# Side-chain substitutions in a minibinder against the bacterial ribonuclease P protein

The site on the protein component of bacterial ribonuclease P posed a mixed chemical problem: nonpolar side chains lay among many lysines and arginines, so a binder faced both greasy and charged surfaces. No experiment was performed, and all structures and effects on binding came from computation.

Target sequence: MFPKKYRLTKKEDFDRIYKNSYTYNLNYFRISILKNNLDKNRFCVVVSKKVSPLATDRNRIKRRLRYALFSNQAIFPTNIDLLIMVTNRNILNTKSADLQAEFLFLSKKLKNRS

Starting binder sequence: QSRAEKLIVALFFQLMKKGIDIEAMSPKELVEAVKEFIKNVPPKLSREEIREIIDVRGEDMSEKEIEEAVDEILKAQQ

Computed backbone of the complex, before any changes:
Amino acid sequence: MFPKKYRLTKKEDFDRIYKNSYTYNLNYFRISILKNNLDKNRFCVVVSKKVSPLATDRNRIKRRLRYALFSNQAIFPTNIDLLIMVTNRNILNTKSADLQAEFLFLSKKLKNRS
Amino acid sequence: QSRAEKLIVALFFQLMKKGIDIEAMSPKELVEAVKEFIKNVPPKLSREEIREIIDVRGEDMSEKEIEEAVDEILKAQQ
Repeated sequence: MFPKKYRLTKKEDFDRIYKNSYTYNLNYFRISILKNNLDKNRFCVVVSKKVSPLATDRNRIKRRLRYALFSNQAIFPTNIDLLIMVTNRNILNTKSADLQAEFLFLSKKLKNRS
Repeated sequence: QSRAEKLIVALFFQLMKKGIDIEAMSPKELVEAVKEFIKNVPPKLSREEIREIIDVRGEDMSEKEIEEAVDEILKAQQ
């Protein structure tokens, strides 16, 4: 049936994650960050239907953000899980340079948080 | 940040910590993960909050499939 690995069972895990994660509100999206115990960063991008009812628009936004993350990977600290949430339509009118500027600003914020 | 957004963050980080590739999850696997997750989240979630969580994979699901998933999760919350 369903693998046990999808069983999210403990309130303690929820509370620990919530307490140990930090969310940055940027101009076009929100980013939540949690330290991991790996030697790499992991990224996940979520685009709400509030941004566009068209799946093609949402998938394009995901691709643009993944590319920007990959292009800026060296600027970020190591050992983080990063979740991007896009809920505002204003991202539809951005250029790649706008997204790059957001990630540069974020990387500076991350280095200052120690 | 809405309660649904905070819950999406917590759910997805739990999945990532377990080594699960969220982009590779089927809609059915997502529904089951949400059903297990909500057992530990007071107070109970509204239909709209559950819909917002499921919407993360909405491109893989028809509107009918999404509504069925939301109904299934609401029922499991009882």

Each variant of this 78-residue minibinder was built on, and compared with, the best design up to that point, termed the incumbent. Substitutions always refer to the binder.

## 1. Positions 13 and 23

With leucine in place of Phe13 and methionine in place of Glu23, weaker binding was predicted. In the first helix, Phe13 had lain against target Ile17, Ser21, Ser32, Ile33, Leu34, Asp81 and Leu83, while the loop residue Glu23 had paired with target Arg66. The variant could not be placed reliably, leaving the cause unresolved, and was discarded.

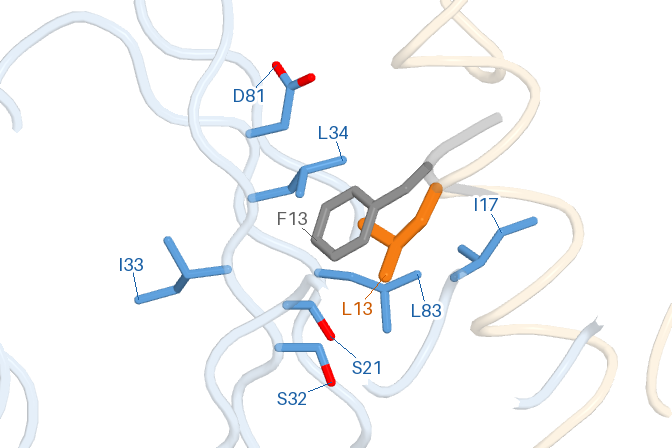
Leucine (orange) in place of Phe13 (gray), with target residues including Ile17, Leu34 and Leu83 in blue. Here and below, any dashes link polar atoms that lie close in one sampled model; some don't hold up in repeat predictions, and the text doesn't count them.

## 2. Positions 23 and 59

Alanine in place of both Glu23 and Glu59 appeared to leave modeled binding unaffected. These loop residues lost their salt bridges to target Arg66 and Lys62, respectively, suggesting that neither pair was essential. The incumbent stayed.

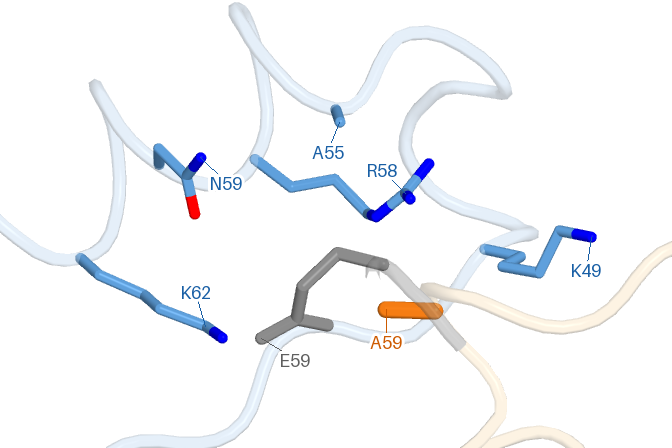
Alanine in place of Glu59, near target Lys49, Arg58 and Lys62.

## 3. Position 17

When glutamate was introduced in place of Lys17, predicted binding improved. The lysine, in the first helix, had sat close to the like charge of target Arg16. Glutamate formed a salt bridge there and kept the contact with target Ile17, which apparently outweighed its proximity to the acidic target Asp81. This variant became the incumbent.

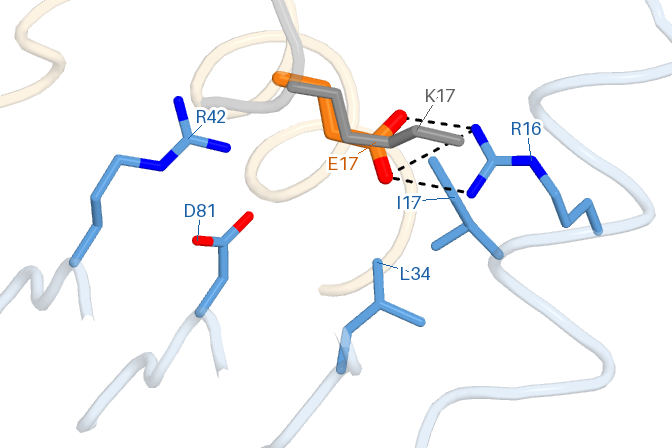
Glutamate in place of Lys17, near target Arg16, Ile17 and Asp81.

## 4. Positions 13 and 56

In the presence of asparagine in place of Phe13 and tryptophan in place of Val56, computed binding appeared greatly diminished. No dependable arrangement of the complex emerged. A small amide may have suited the ring's largely nonpolar pocket poorly, or tryptophan may have crowded target Val46, which Val56 had touched from the third helix. Neither substitution was kept.

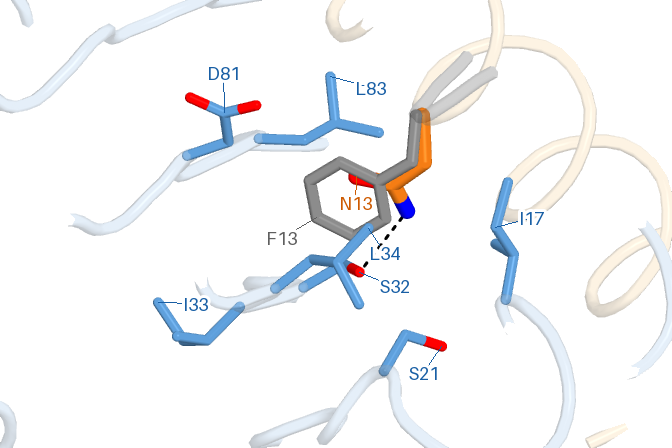
Asparagine in place of Phe13, among target Ile17, Leu34 and Leu83.

## 5. Positions 16 and 17

Evaluating phenylalanine in place of Met16 and lysine in place of Glu17 suggested poorer binding. Phenylalanine kept the backbone hydrogen bond to target Arg42 and the packing against target Cys44 and Asp81, but lost target Phe43. Lysine gave up the bridge to target Arg16, a reversal that could alone explain the decline. The variant was dropped.

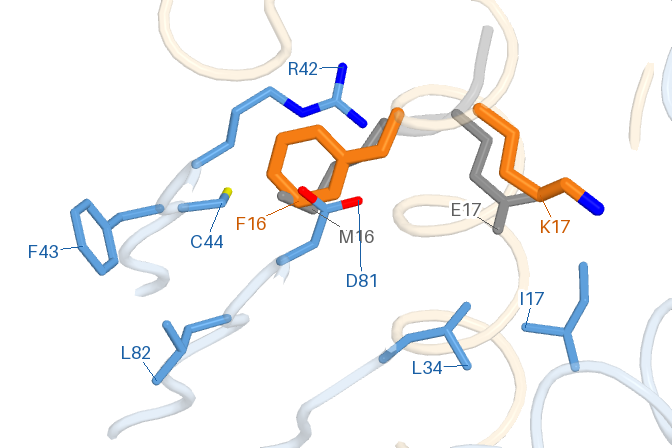
Phenylalanine in place of Met16 and lysine in place of Glu17, near target Arg42, Cys44 and Asp81.

## 6. Position 11

Owing to alanine in place of Leu11, the modeled complex weakened sharply. Both side chains only grazed target Leu8, so the contacts did not explain the loss. Leucine may have braced the first helix within the binder's own fold, and it was retained.

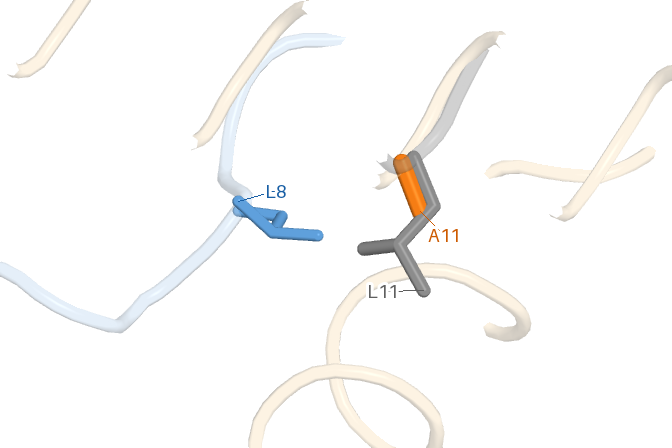
Alanine in place of Leu11, beside target Leu8.

## 7. Positions 8 and 17

With tryptophan in place of both Ile8 and Glu17, the target was expected to be held more weakly. Trp8, in the first helix, added target Arg30 to the existing contact with target Met85. Trp17 lay against target Arg16, Ile17 and Leu34 and hydrogen-bonded to target Asp81. The extra packing apparently did not repay the loss of the salt bridge and of binder Met16's backbone hydrogen bond. The incumbent stayed.

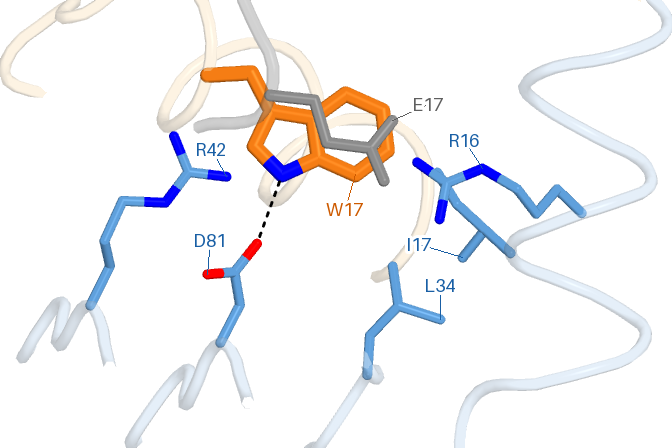
Tryptophan in place of Glu17, near target Arg16, Ile17, Leu34 and Asp81.

## 8. Position 9

Tyrosine in place of Val9 appeared to impair modeled binding severely. Valine had rested on target Ser32, and tyrosine also reached target Leu83 and Met85. However, binder Phe13, one helical turn away, lost target Ser21 and Ile33, suggesting that the ring disturbed a close fit. Valine was kept.

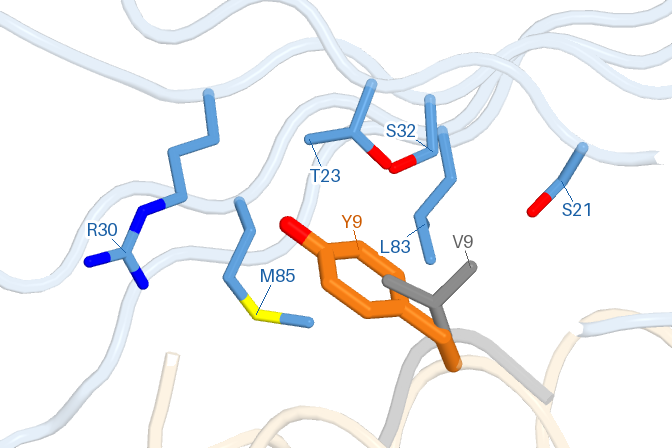
Tyrosine in place of Val9, near target Ser32, Leu83 and Met85.

## 9. Position 55

When glutamate was introduced in place of Asp55, predicted binding held steady. This third-helix residue lost its contacts with target Ser48 and Lys50 but kept a backbone-to-backbone hydrogen bond with target Lys49, which needs no particular side chain. The substitution was not adopted.

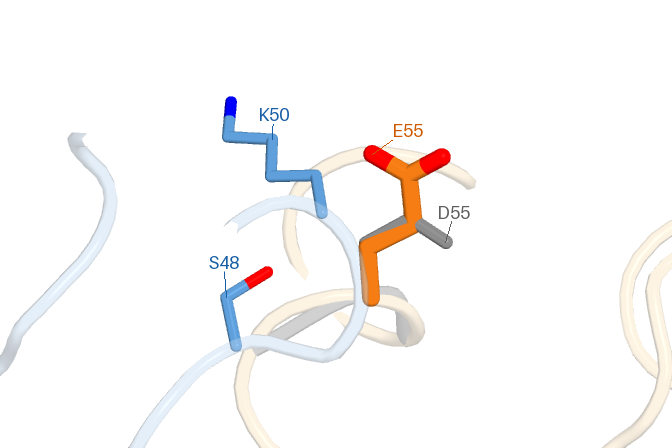
Glutamate in place of Asp55, near target Ser48 and Lys50.

## 10. Positions 8 and 17

In the presence of valine in place of Ile8 and serine in place of Glu17, computed binding appeared diminished. Valine still met target Met85, whereas the short, neutral serine lost target Arg16 and Ile17 and only brushed target Arg42. The missing salt bridge was again the likelier cause, and the variant was dropped.

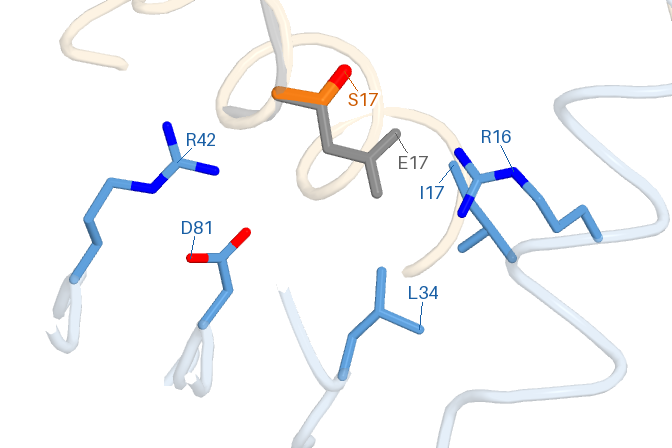
Serine in place of Glu17, near target Arg16, Ile17 and Arg42.

## 11. Positions 10 and 59

Evaluating isoleucine in place of Ala10 and lysine in place of Glu59 suggested better binding. From the first helix, alanine had reached only target Phe14, while isoleucine also covered target Ile17 and Tyr18. Lys59 gave up glutamate's contacts with target Arg58 and Lys62 and made no lasting new ones. Added nonpolar burial was the plausible source of the gain, though it was not tested alone. Both substitutions entered the incumbent.

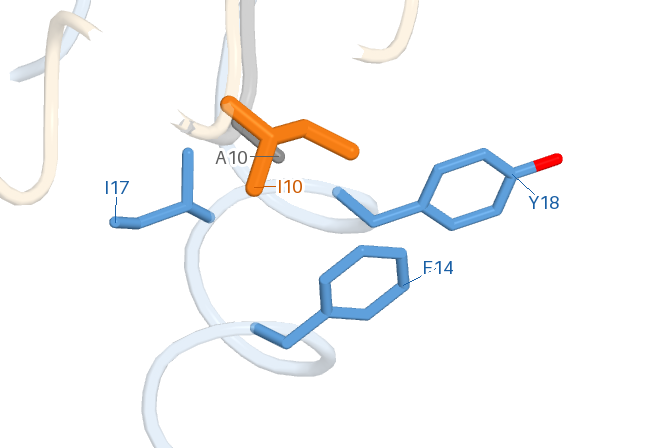
Isoleucine in place of Ala10, beside target Phe14, Ile17 and Tyr18.

## 12. Position 37

With methionine in place of Phe37, the modeled complex remained about as stable as before. Either side chain packed against target Phe14 from the second helix, so this contact seemed not to require an aromatic ring. Phenylalanine stayed.

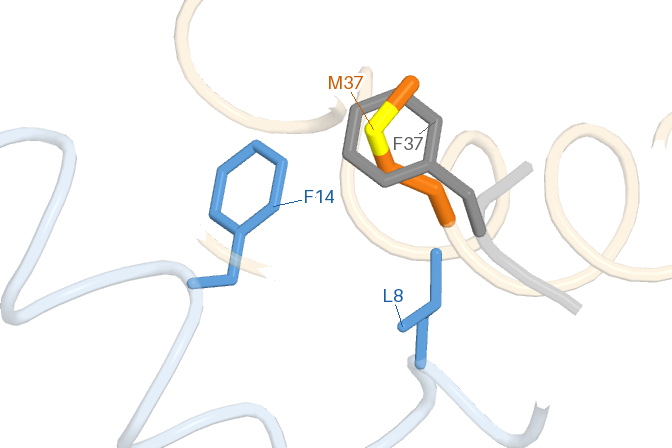
Methionine in place of Phe37, near target Leu8 and Phe14.

## 13. Positions 29 and 66

With aspartate in place of Glu29 and valine in place of Ile66, the target was expected to be held about equally tightly. The shorter acid, in the second helix, preserved the hydrogen bond and packing with target Tyr6. Valine, in the fourth helix, lost an apparently dispensable contact with target Lys49. Neither was carried forward.

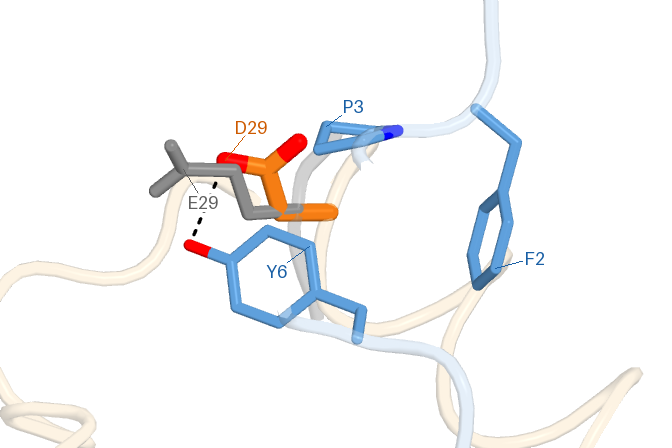
Aspartate in place of Glu29, near target Phe2, Pro3 and Tyr6.

## 14. Positions 23 and 56

Valine in place of Glu23 and leucine in place of Val56 appeared to impair modeled binding greatly. Val23 lost salt bridges to target Lys62 and Arg66. Leu56 extended beyond target Val46 to Ser48, and binder Asp55 and Met61 lost backbone hydrogen bonds to target Lys49. Since alanine at position 23 had been tolerated in an earlier pairing, crowding at 56 was a reasonable but unproven explanation. The variant was discarded.

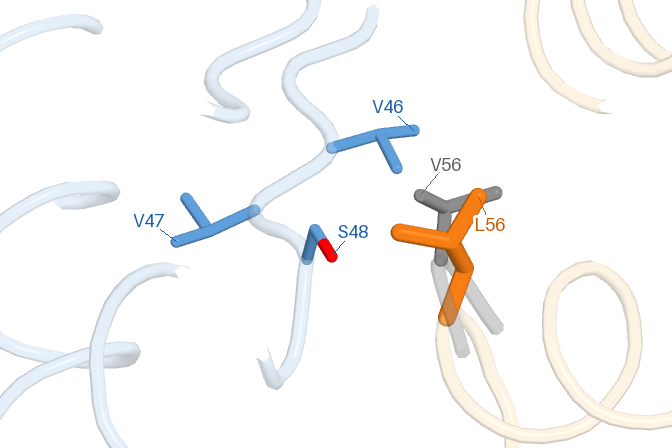
Leucine in place of Val56, beside target Val46, Val47 and Ser48.

## 15. Positions 1 and 55

When glutamate was introduced in place of both Gln1 and Asp55, predicted binding held steady. Terminal Glu1 touched target Arg30 as glutamine had, and Glu55 exchanged a backbone hydrogen bond with target Lys49 for packing. Neither formed a salt bridge, and the incumbent stayed.

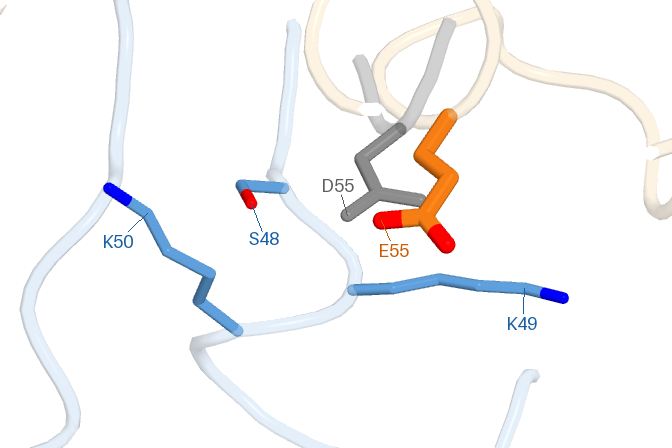
Glutamate in place of Asp55, near target Ser48, Lys49 and Lys50.

## 16. Positions 56 and 60

In the presence of alanine in place of Val56 and leucine in place of Asp60, computed binding appeared enhanced. Alanine only skimmed target Val46, and Leu60, in a loop, brushed target Ala55 where aspartate had had no stable partner. Elsewhere, binder Glu5 gained a salt bridge to target Lys50, and binder Gln14 a hydrogen bond to the backbone of target Lys10. Reduced bulk may have let the binder settle differently, but the two contributions were not separated. Both were kept.

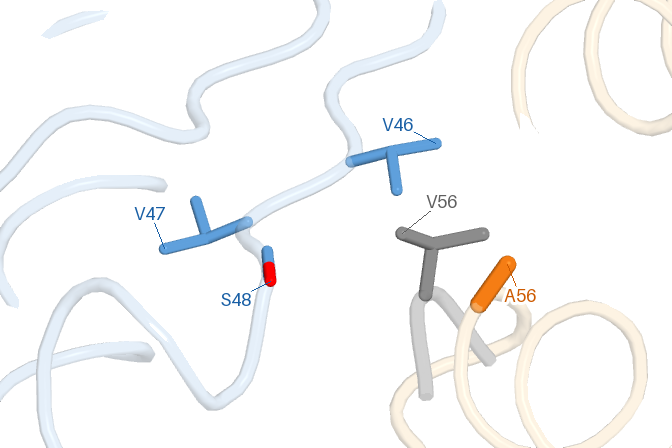
Alanine in place of Val56, beside target Val46, Val47 and Ser48.

## The final design and the target's preferences

The last variant was the best overall, carrying Ile10, Glu17, Ala56, Lys59 and Leu60. It was predicted to bind far better than the starting design, through a confidently modeled interface.

Final binder sequence: QSRAEKLIVILFFQLMEKGIDIEAMSPKELVEAVKEFIKNVPPKLSREEIREIIDARGKLMSEKEIEEAVDEILKAQQ

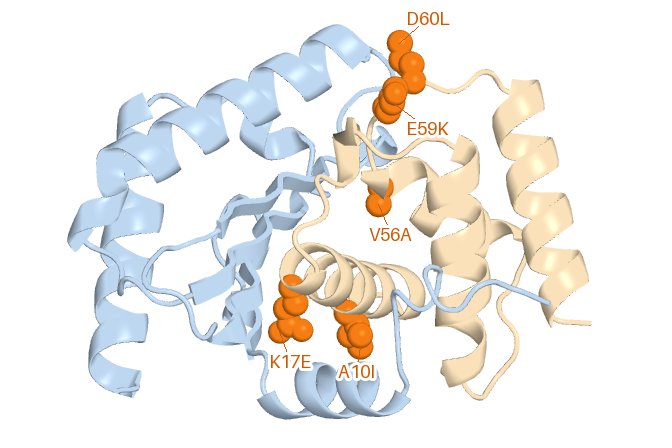
The final complex, with the target pale blue, the binder pale orange and side chains that differ from the start as orange spheres.

The predictions favored an interface carried mainly by the binder's first helix. Phe13 filled the broad pocket around target Ile17, Leu34 and Leu83, while Phe12 and Met16 covered neighboring strands. The preferred side chains were a branched nonpolar one at 10, over target Phe14, Ile17 and Tyr18; an acid at 17, facing target Arg16; a compact valine at 9; and leucine at 11, despite its slight contact. A small residue at 56 also seemed preferable, although that position was only changed alongside others. Conservative changes at 29, 37 and 55 were tolerated.

The predictions argued against replacing Phe13 or Glu17, shrinking Leu11, and adding bulk at 9 or 56. Larger side chains appeared useful only where they reached open nonpolar surface without displacing the contacts that mattered most.